# Editing a minibinder against a bacterial PaaI family thioesterase

Target, a bacterial PaaI family thioesterase: MPHSADDTRTRRYGWRDPRPGAAAAQRMSGLDYMTAMMKGEIAAGPIMDTLAFRLAAVGDGFAAFECEPKEFAYNALGSVHGGLPATLIDSAASCAVHTKLPAGTGYTTVNLAVDMIKPITEAAGTLRCEGRVVRAGNRIAVADAELKGADGTLYARGSATCLILPPPKRPG

Starting design, a 74-residue minibinder: MKVERDGNTLTVTFESDPVKDAFQEQSARQQGLLAVHQQIRLMFNEDVENFDIDIEAYLDEKTGIFTLIAPIIK

The two are predicted to dock like this:
Amino acid sequence: MPHSADDTRTRRYGWRDPRPGAAAAQRMSGLDYMTAMMKGEIAAGPIMDTLAFRLAAVGDGFAAFECEPKEFAYNALGSVHGGLPATLIDSAASCAVHTKLPAGTGYTTVNLAVDMIKPITEAAGTLRCEGRVVRAGNRIAVADAELKGADGTLYARGSATCLILPPPKRPG
Amino acid sequence: MKVERDGNTLTVTFESDPVKDAFQEQSARQQGLLAVHQQIRLMFNEDVENFDIDIEAYLDEKTGIFTLIAPIIK
Repeated sequence: MPHSADDTRTRRYGWRDPRPGAAAAQRMSGLDYMTAMMKGEIAAGPIMDTLAFRLAAVGDGFAAFECEPKEFAYNALGSVHGGLPATLIDSAASCAVHTKLPAGTGYTTVNLAVDMIKPITEAAGTLRCEGRVVRAGNRIAVADAELKGADGTLYARGSATCLILPPPKRPG
Repeated sequence: MKVERDGNTLTVTFESDPVKDAFQEQSARQQGLLAVHQQIRLMFNEDVENFDIDIEAYLDEKTGIFTLIAPIIK
């Protein structure tokens, strides 16, 4: 080994200022906003840099994220911490809801339910989490998501319930 | 943040935390929706998706005071 054997692992990453993207979202439909983010025209949410996942596809009521899980996302027992699949499912389901919303209409995930189906290691390779809206009401939306490997193995699935809020009225 | 209830109508007001930019507005919207959700669970011990909720938001641009009003229908 040409270098000292140290048991420490190191990872460098950065993120972009989320404020310009938040302002842009008010002027764009959710689908246009998510499409611009996928193209790199609007900054990704910083969590995507922190956990190293990316927006891979968007459509009407649909969003997909991809991730290659790495050791830095492991729990203390040698597999990916449940927080990673939970974050992917939250992102895919909630962004699928976002694609249904007109400019200026916001949303917040108020409930997230996740079933962990199979443990994940970096041997899983590229994971894809696909989210789809299953119920879109005026103020409440529900979306489901599934996290799968390239071979179709299901690792996790879940659902998000979102509350929807149109732009504030600005009296006076 | 103040949460008030009149029958089955909730009012959430951010008088102490005025909104000054888009990031603060988004934060107030999120906090307000979470408060509405929490109050529904306290009032009814049920999931929010079982209700018909109409939520309207107001922002006084002079003061930055942000308000949510949410009538809740089962």

The site spans a target helix around Ala22, strands carrying Thr108, Val110, Leu163 and Leu165, and loops bearing Arg139, Lys169 and Arg170. The binder's first helix lies across the helical and strand surfaces, while its third strand runs alongside the positively charged loops.

All structures and changes in binding described here are predictions, not measurements. Each variant is compared with the parent, the best design up to that point.

## I55M

This edit leaves predicted affinity about the same, and the starting design remains the parent. In the binder's third strand, Met55 keeps the backbone hydrogen bond to target Arg139 but packs against that arginine instead of Leu165, apparently an even trade.

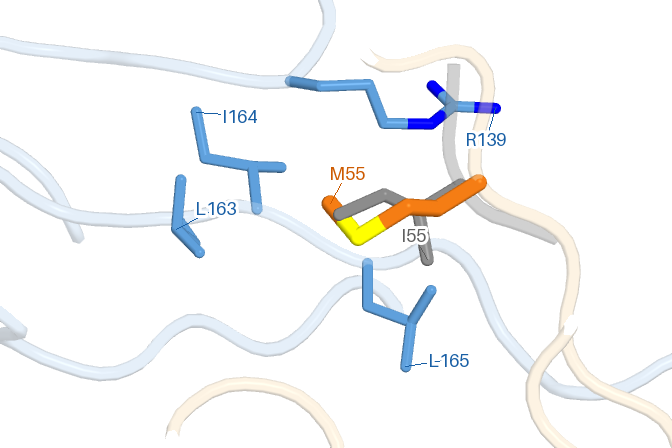
I55M beside target Arg139 and Leu165, with the old side chain gray, the new one orange and target residues blue. These views use one predicted model apiece and draw its polar contacts as dashes; the discussion ignores those that don't recur across predictions.

## D17N/R29Q

Together these edits are predicted to stabilize the complex, and the variant becomes the parent. Binder loop position 17 makes no lasting target contact with either side chain. In the first helix, Gln29 still packs against target Leu165 but, in this model, lacks the arginine's hydrogen bond to the Gly104 backbone. Nearby, binder Glu25, Gln26 and Leu33 gain contacts, while some elsewhere disappear. Removing a positive charge may suit this basic site, but neither edit can be credited separately.

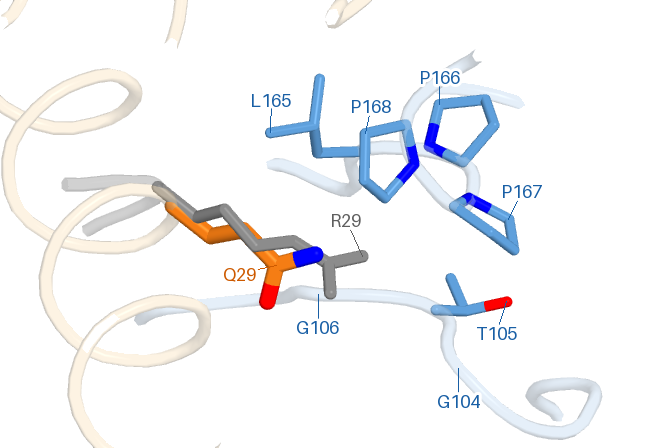
R29Q near target Gly104, Gly106 and Leu165.

## I55M on the current parent

This time the modelled interaction gets stronger, and the edit is carried forward. Met55 again shifts its packing from target Leu165 to Arg139, now without the backbone hydrogen bond. Binder Gln29 gains contact with target Gly106, and binder Glu56 swaps its salt bridge from target Arg139 to Lys169. The value of methionine seems to depend on the surrounding sequence.

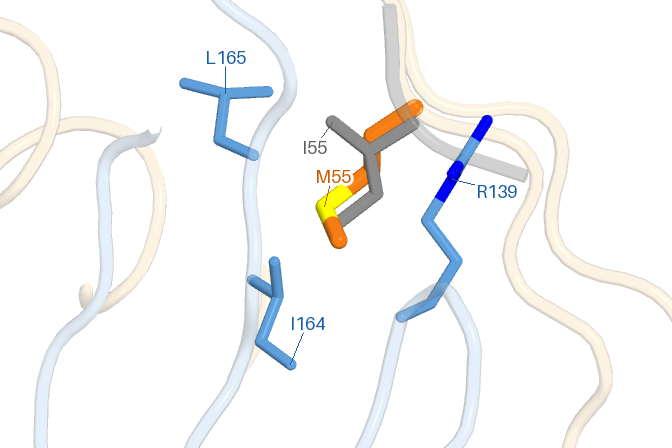
I55M with target Arg139, Ile164 and Leu165.

## D54E

Predicted affinity is essentially unchanged, so the parent stays. In the binder's third strand, Asp54 forms a salt bridge with target Arg139, which the longer glutamate only grazes. Binder Glu56 picks up a bridge to the same arginine, perhaps compensating.

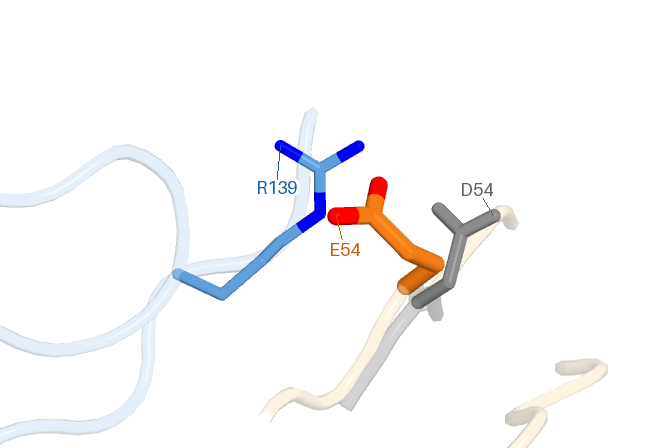
D54E next to target Arg139.

## Q26K

The variant ranks far lower and is discarded. In the parent, Gln26 of the binder's helix packs against target Ala22. With lysine, the binder cannot be placed reliably, so its new contacts are unknown. A positive charge may be hard to accommodate between the two helices.

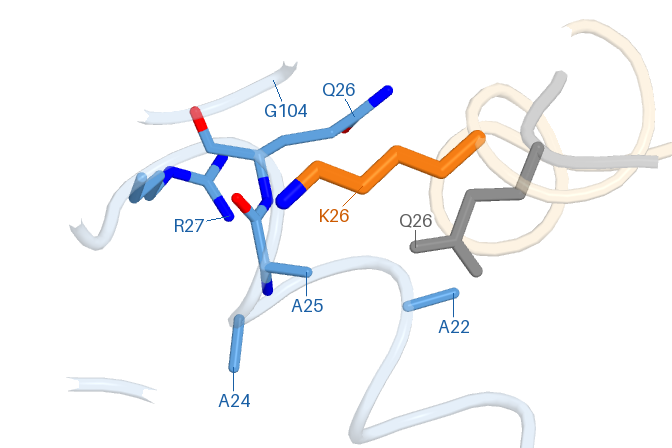
Q26K laid onto the parent's pose, near target Ala22, Gln26 and Arg27.

## P71E

Predicted affinity is higher, and this variant becomes the parent. Position 71, in the binder's fourth strand, has no persistent target contact before or after. Elsewhere, binder Leu33 regains target Ile164, and binder Glu49 and Met55 recover backbone hydrogen bonds to target Arg135 and Arg139. The effect is presumably indirect: replacing proline may regularize the strand, or the added negative charge may complement the site.

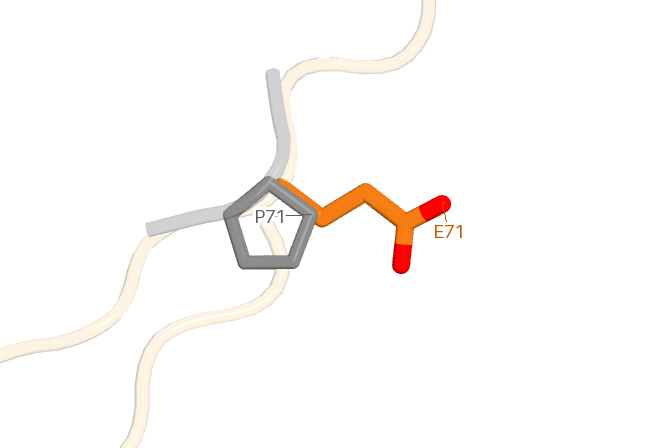
P71E, with no target residue close enough to be drawn.

## L33Q

This edit is predicted to destabilize the complex severely and is dropped. From the binder's helix, Leu33 packs against target Tyr107, Thr108, Leu163, Ile164 and Leu165. Glutamine loses Tyr107 and Ile164 but hydrogen-bonds to Thr108 and the Leu163 backbone. Those bonds probably cannot repay the cost of burying a polar amide in a largely hydrophobic patch.

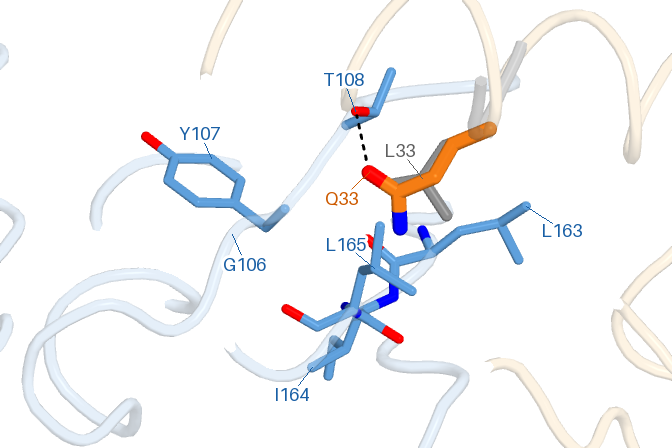
L33Q among target Tyr107, Thr108, Leu163 and Leu165.

## I53A

The modelled interaction weakens, and the parent is kept. Ile53, in the binder's third strand, only brushes target Arg139, Ile140 and Leu163. Alanine makes a backbone hydrogen bond to Arg139, and binder Asp52 gains a salt bridge there, but binder Met55 and Glu56 lose their bonds to it. The isoleucine may help hold the strand in position.

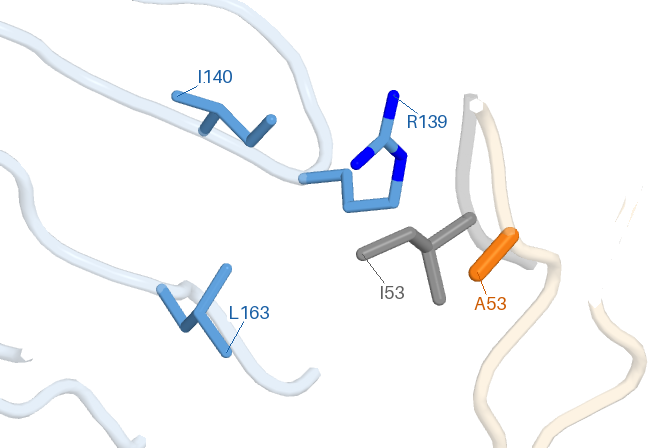
I53A near target Arg139, Ile140 and Leu163.

## F51A/E61V

The pair ranks lower and is not retained. Both positions lie in binder loops. Residue 51 makes only marginal contact with target Ile140 either way. Val61 still packs against target Arg170 and adds contact with Gly172 and a backbone hydrogen bond to Pro171, but cannot form glutamate's salt bridge to Arg170. Losing that bridge, the phenylalanine's bulk, or both could be responsible.

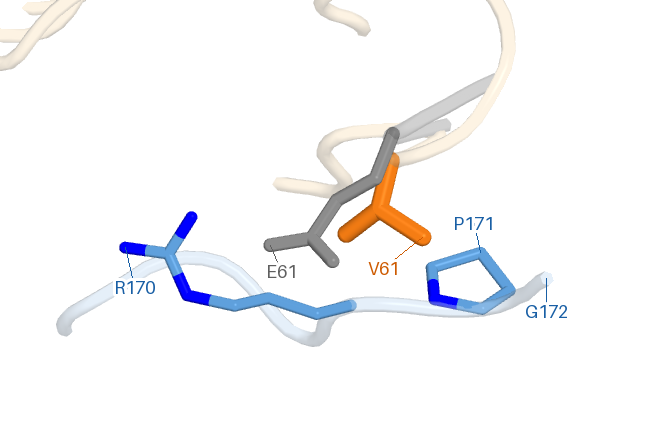
E61V beside target Arg170, Pro171 and Gly172.

## E56D

No clear change in binding is predicted, and the parent keeps Glu56. From the binder's third strand, either acid forms salt bridges with target Arg139 and Lys169. These long, flexible partners can probably adjust to the shorter side chain.

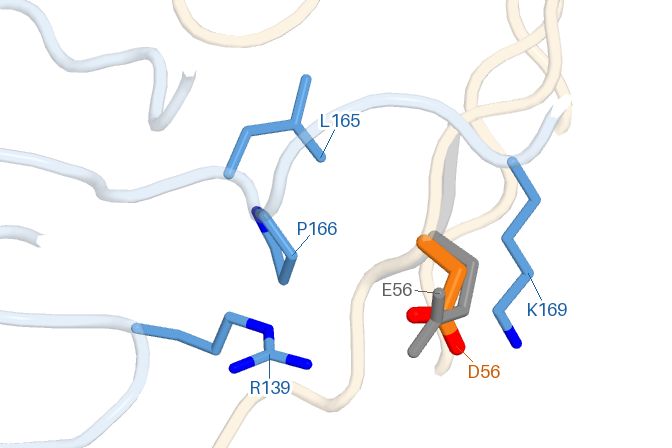
E56D with target Arg139 and Lys169.

## A57G

This variant ranks about level with the parent, which stays. Removing the methyl group in the binder's third strand costs packing against target Leu165 and Pro168, but the backbone hydrogen bond to Lys169 survives. That main-chain pairing may be the more important contribution.

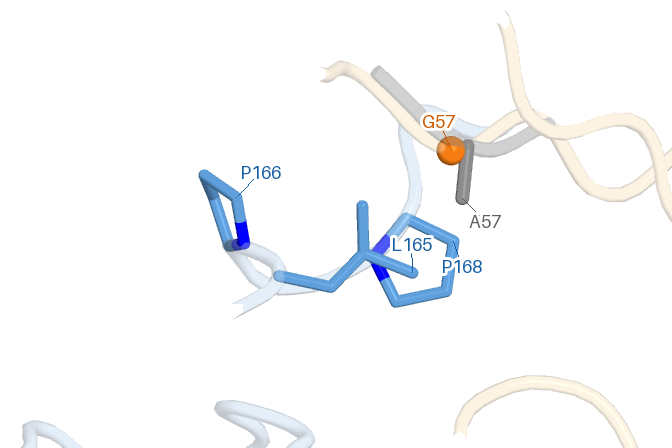
A57G near target Leu165 and Pro168.

## A22K

Predicted affinity falls, and the edit is set aside. Ala22 of the binder's helix nestles against the target's Ala22, Ala23 and Gln26. Lysine keeps only the Gln26 contact and brings its positive charge close to target Arg170. Both crowding and repulsion are plausible causes.

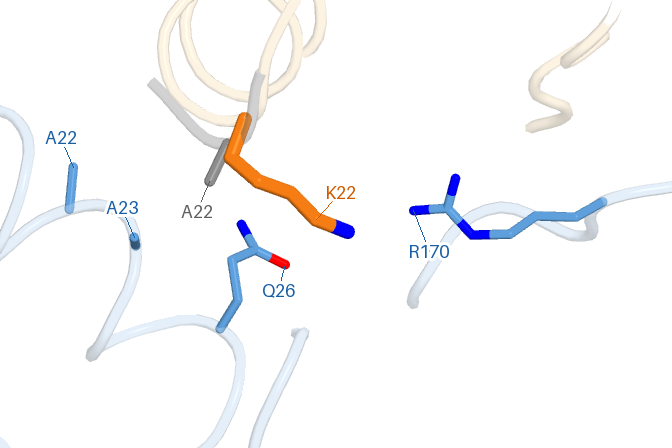
A22K facing target Ala22, Ala23, Gln26 and Arg170.

## E25I/E49D

These edits are predicted to destabilize the complex, so neither is kept. In the binder's helix, Ile25 packs against target Gln26 and Pro168 but gives up glutamate's hydrogen bond to Gln26 and salt bridge to Arg170. In a binder loop, Asp49 forms a salt bridge with target Arg135 in place of hydrogen bonds to Arg135 and Thr161. The variant does not separate the two effects.

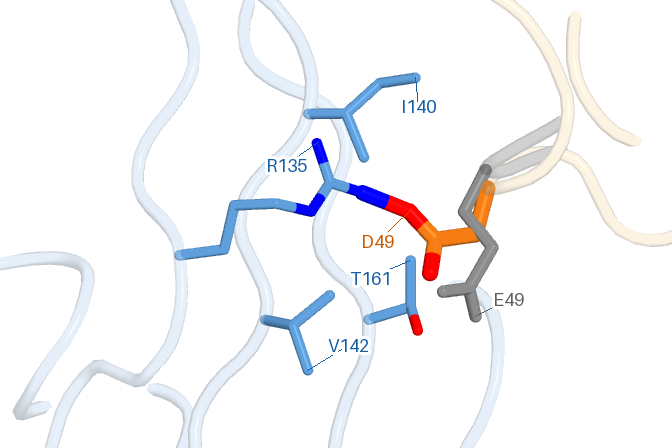
E49D near target Arg135 and Thr161.

## A22L

The modelled interaction gets much weaker, and the parent stands. Binder Leu22 touches target Ala23 and Gln26 but loses target Ala22, and binder Glu25 loses its hydrogen bond to target Gln26. Because uncharged leucine fares poorly as well as lysine, size is the likely common problem where these helices meet.

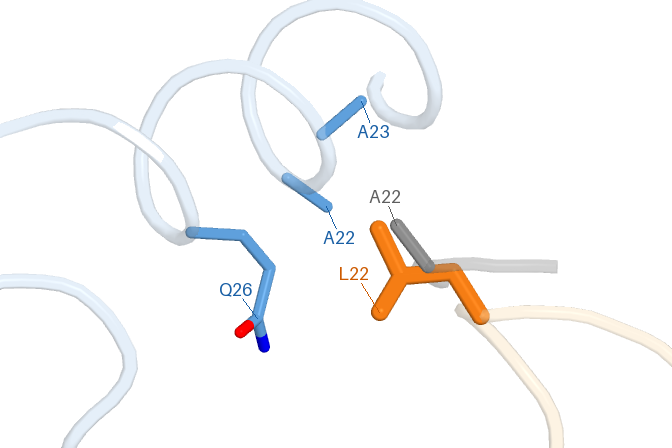
A22L against target Ala22, Ala23 and Gln26.

## E25A

Predicted affinity is far lower, and the variant is rejected. Binder Glu25 hydrogen-bonds to target Gln26, packs against Pro168 and forms a salt bridge with Arg170; alanine sustains none of these. Neighbouring helix positions also lose contacts. This single edit suggests that the glutamate ties the binder to both the target's helix and its terminal loop.

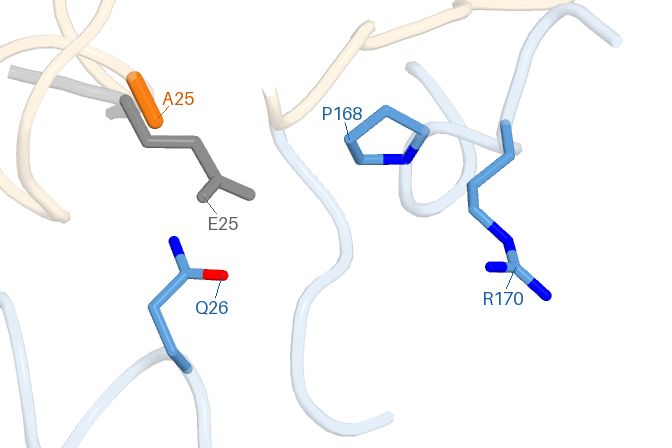
E25A with target Gln26, Pro168 and Arg170.

## M55I

The reversion ranks lower, so methionine stays. Binder Ile55 keeps both contacts with target Arg139 and adds packing against Leu165, yet binder Gln29, Leu33 and Glu49 each lose a contact. The branched side chain may fit locally while slightly displacing the rest of the interface.

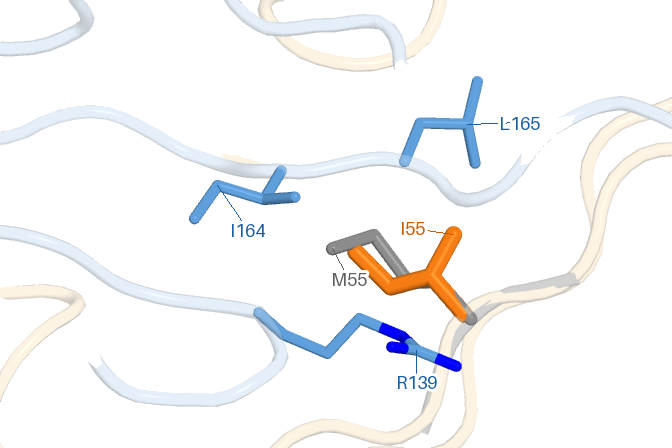
M55I near target Arg139, Ile164 and Leu165.

## Q29L

Binding is predicted to weaken, and the edit is not adopted. In the current parent, binder Gln29 hydrogen-bonds to the target's Gly104 backbone and packs against Gly106 and Leu165. Leucine keeps that packing and adds Tyr107 but cannot form the hydrogen bond. A polar tip seems better suited to this stretch of target backbone.

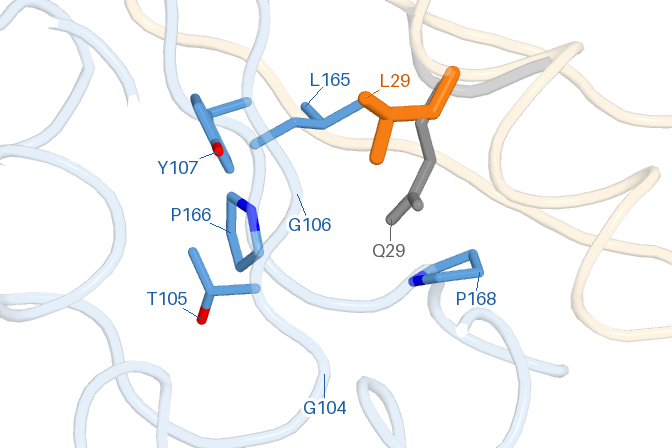
Q29L near target Gly104, Gly106, Tyr107 and Leu165.

## V48N

The modelled interaction is weaker, and the parent is retained. Val48, in a binder loop, packs against target Leu163, whereas asparagine makes no lasting contact. Binder Glu49 also loses its hydrogen bonds to target Arg135 and Thr161, suggesting that the valine anchors this loop.

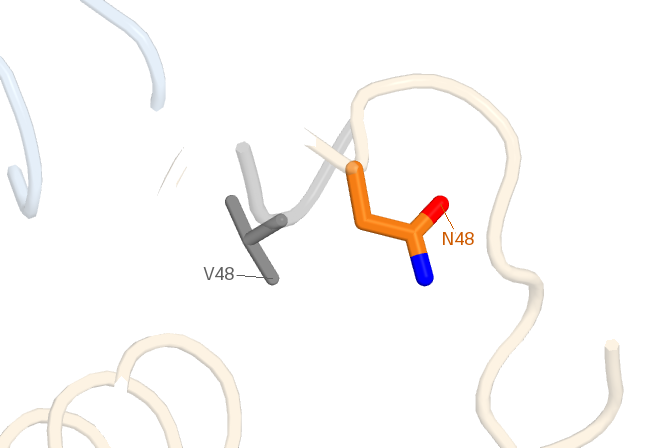
V48N, with the old binder laid onto the new pose and no target residue close enough to be drawn.

## The final design

The best design carries D17N/R29Q/I55M/P71E. It ranks far higher than the start, and its interface is predicted with confidence.

Final sequence: MKVERDGNTLTVTFESNPVKDAFQEQSAQQQGLLAVHQQIRLMFNEDVENFDIDMEAYLDEKTGIFTLIAEIIK

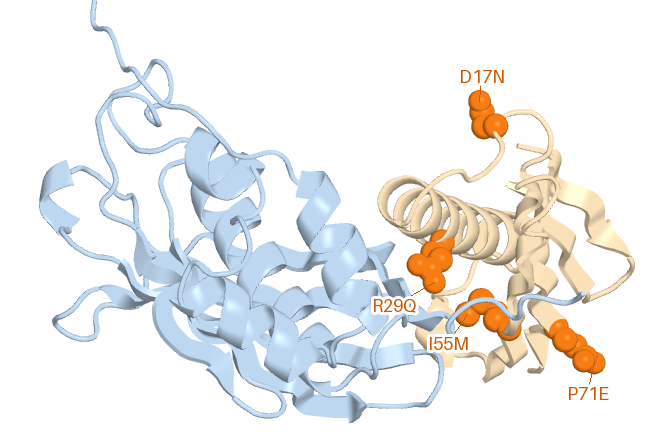
The final complex, with the target pale blue, the binder pale orange and side chains that differ from the start as orange spheres.

## What this target wants from a binder

The predictions favor a hydrophobic centre with polar and acidic edges. Binder Leu33 covers the patch around target Leu163 and Leu165, with binder Val48 packing alongside; amides at either position lower predicted affinity. Binder Glu25 reaches target Gln26 and Arg170, and is better left intact.

Along the binder's helix, the models prefer a small residue at 22, glutamine over lysine at 26, and glutamine over leucine at 29. Along its third strand, they favor isoleucine over alanine at 53 and, in the later backgrounds, methionine at 55. The acids at 54 and 56 tolerate a change in length, and 57 tolerates glycine. Away from the interface, glutamate ranks above proline at 71.

The edits to avoid, by these predictions, add bulk or positive charge where the helices meet, bury polar groups in the hydrophobic patch, or strip away the hydrogen bonds and salt bridge made by binder Glu25 and Gln29.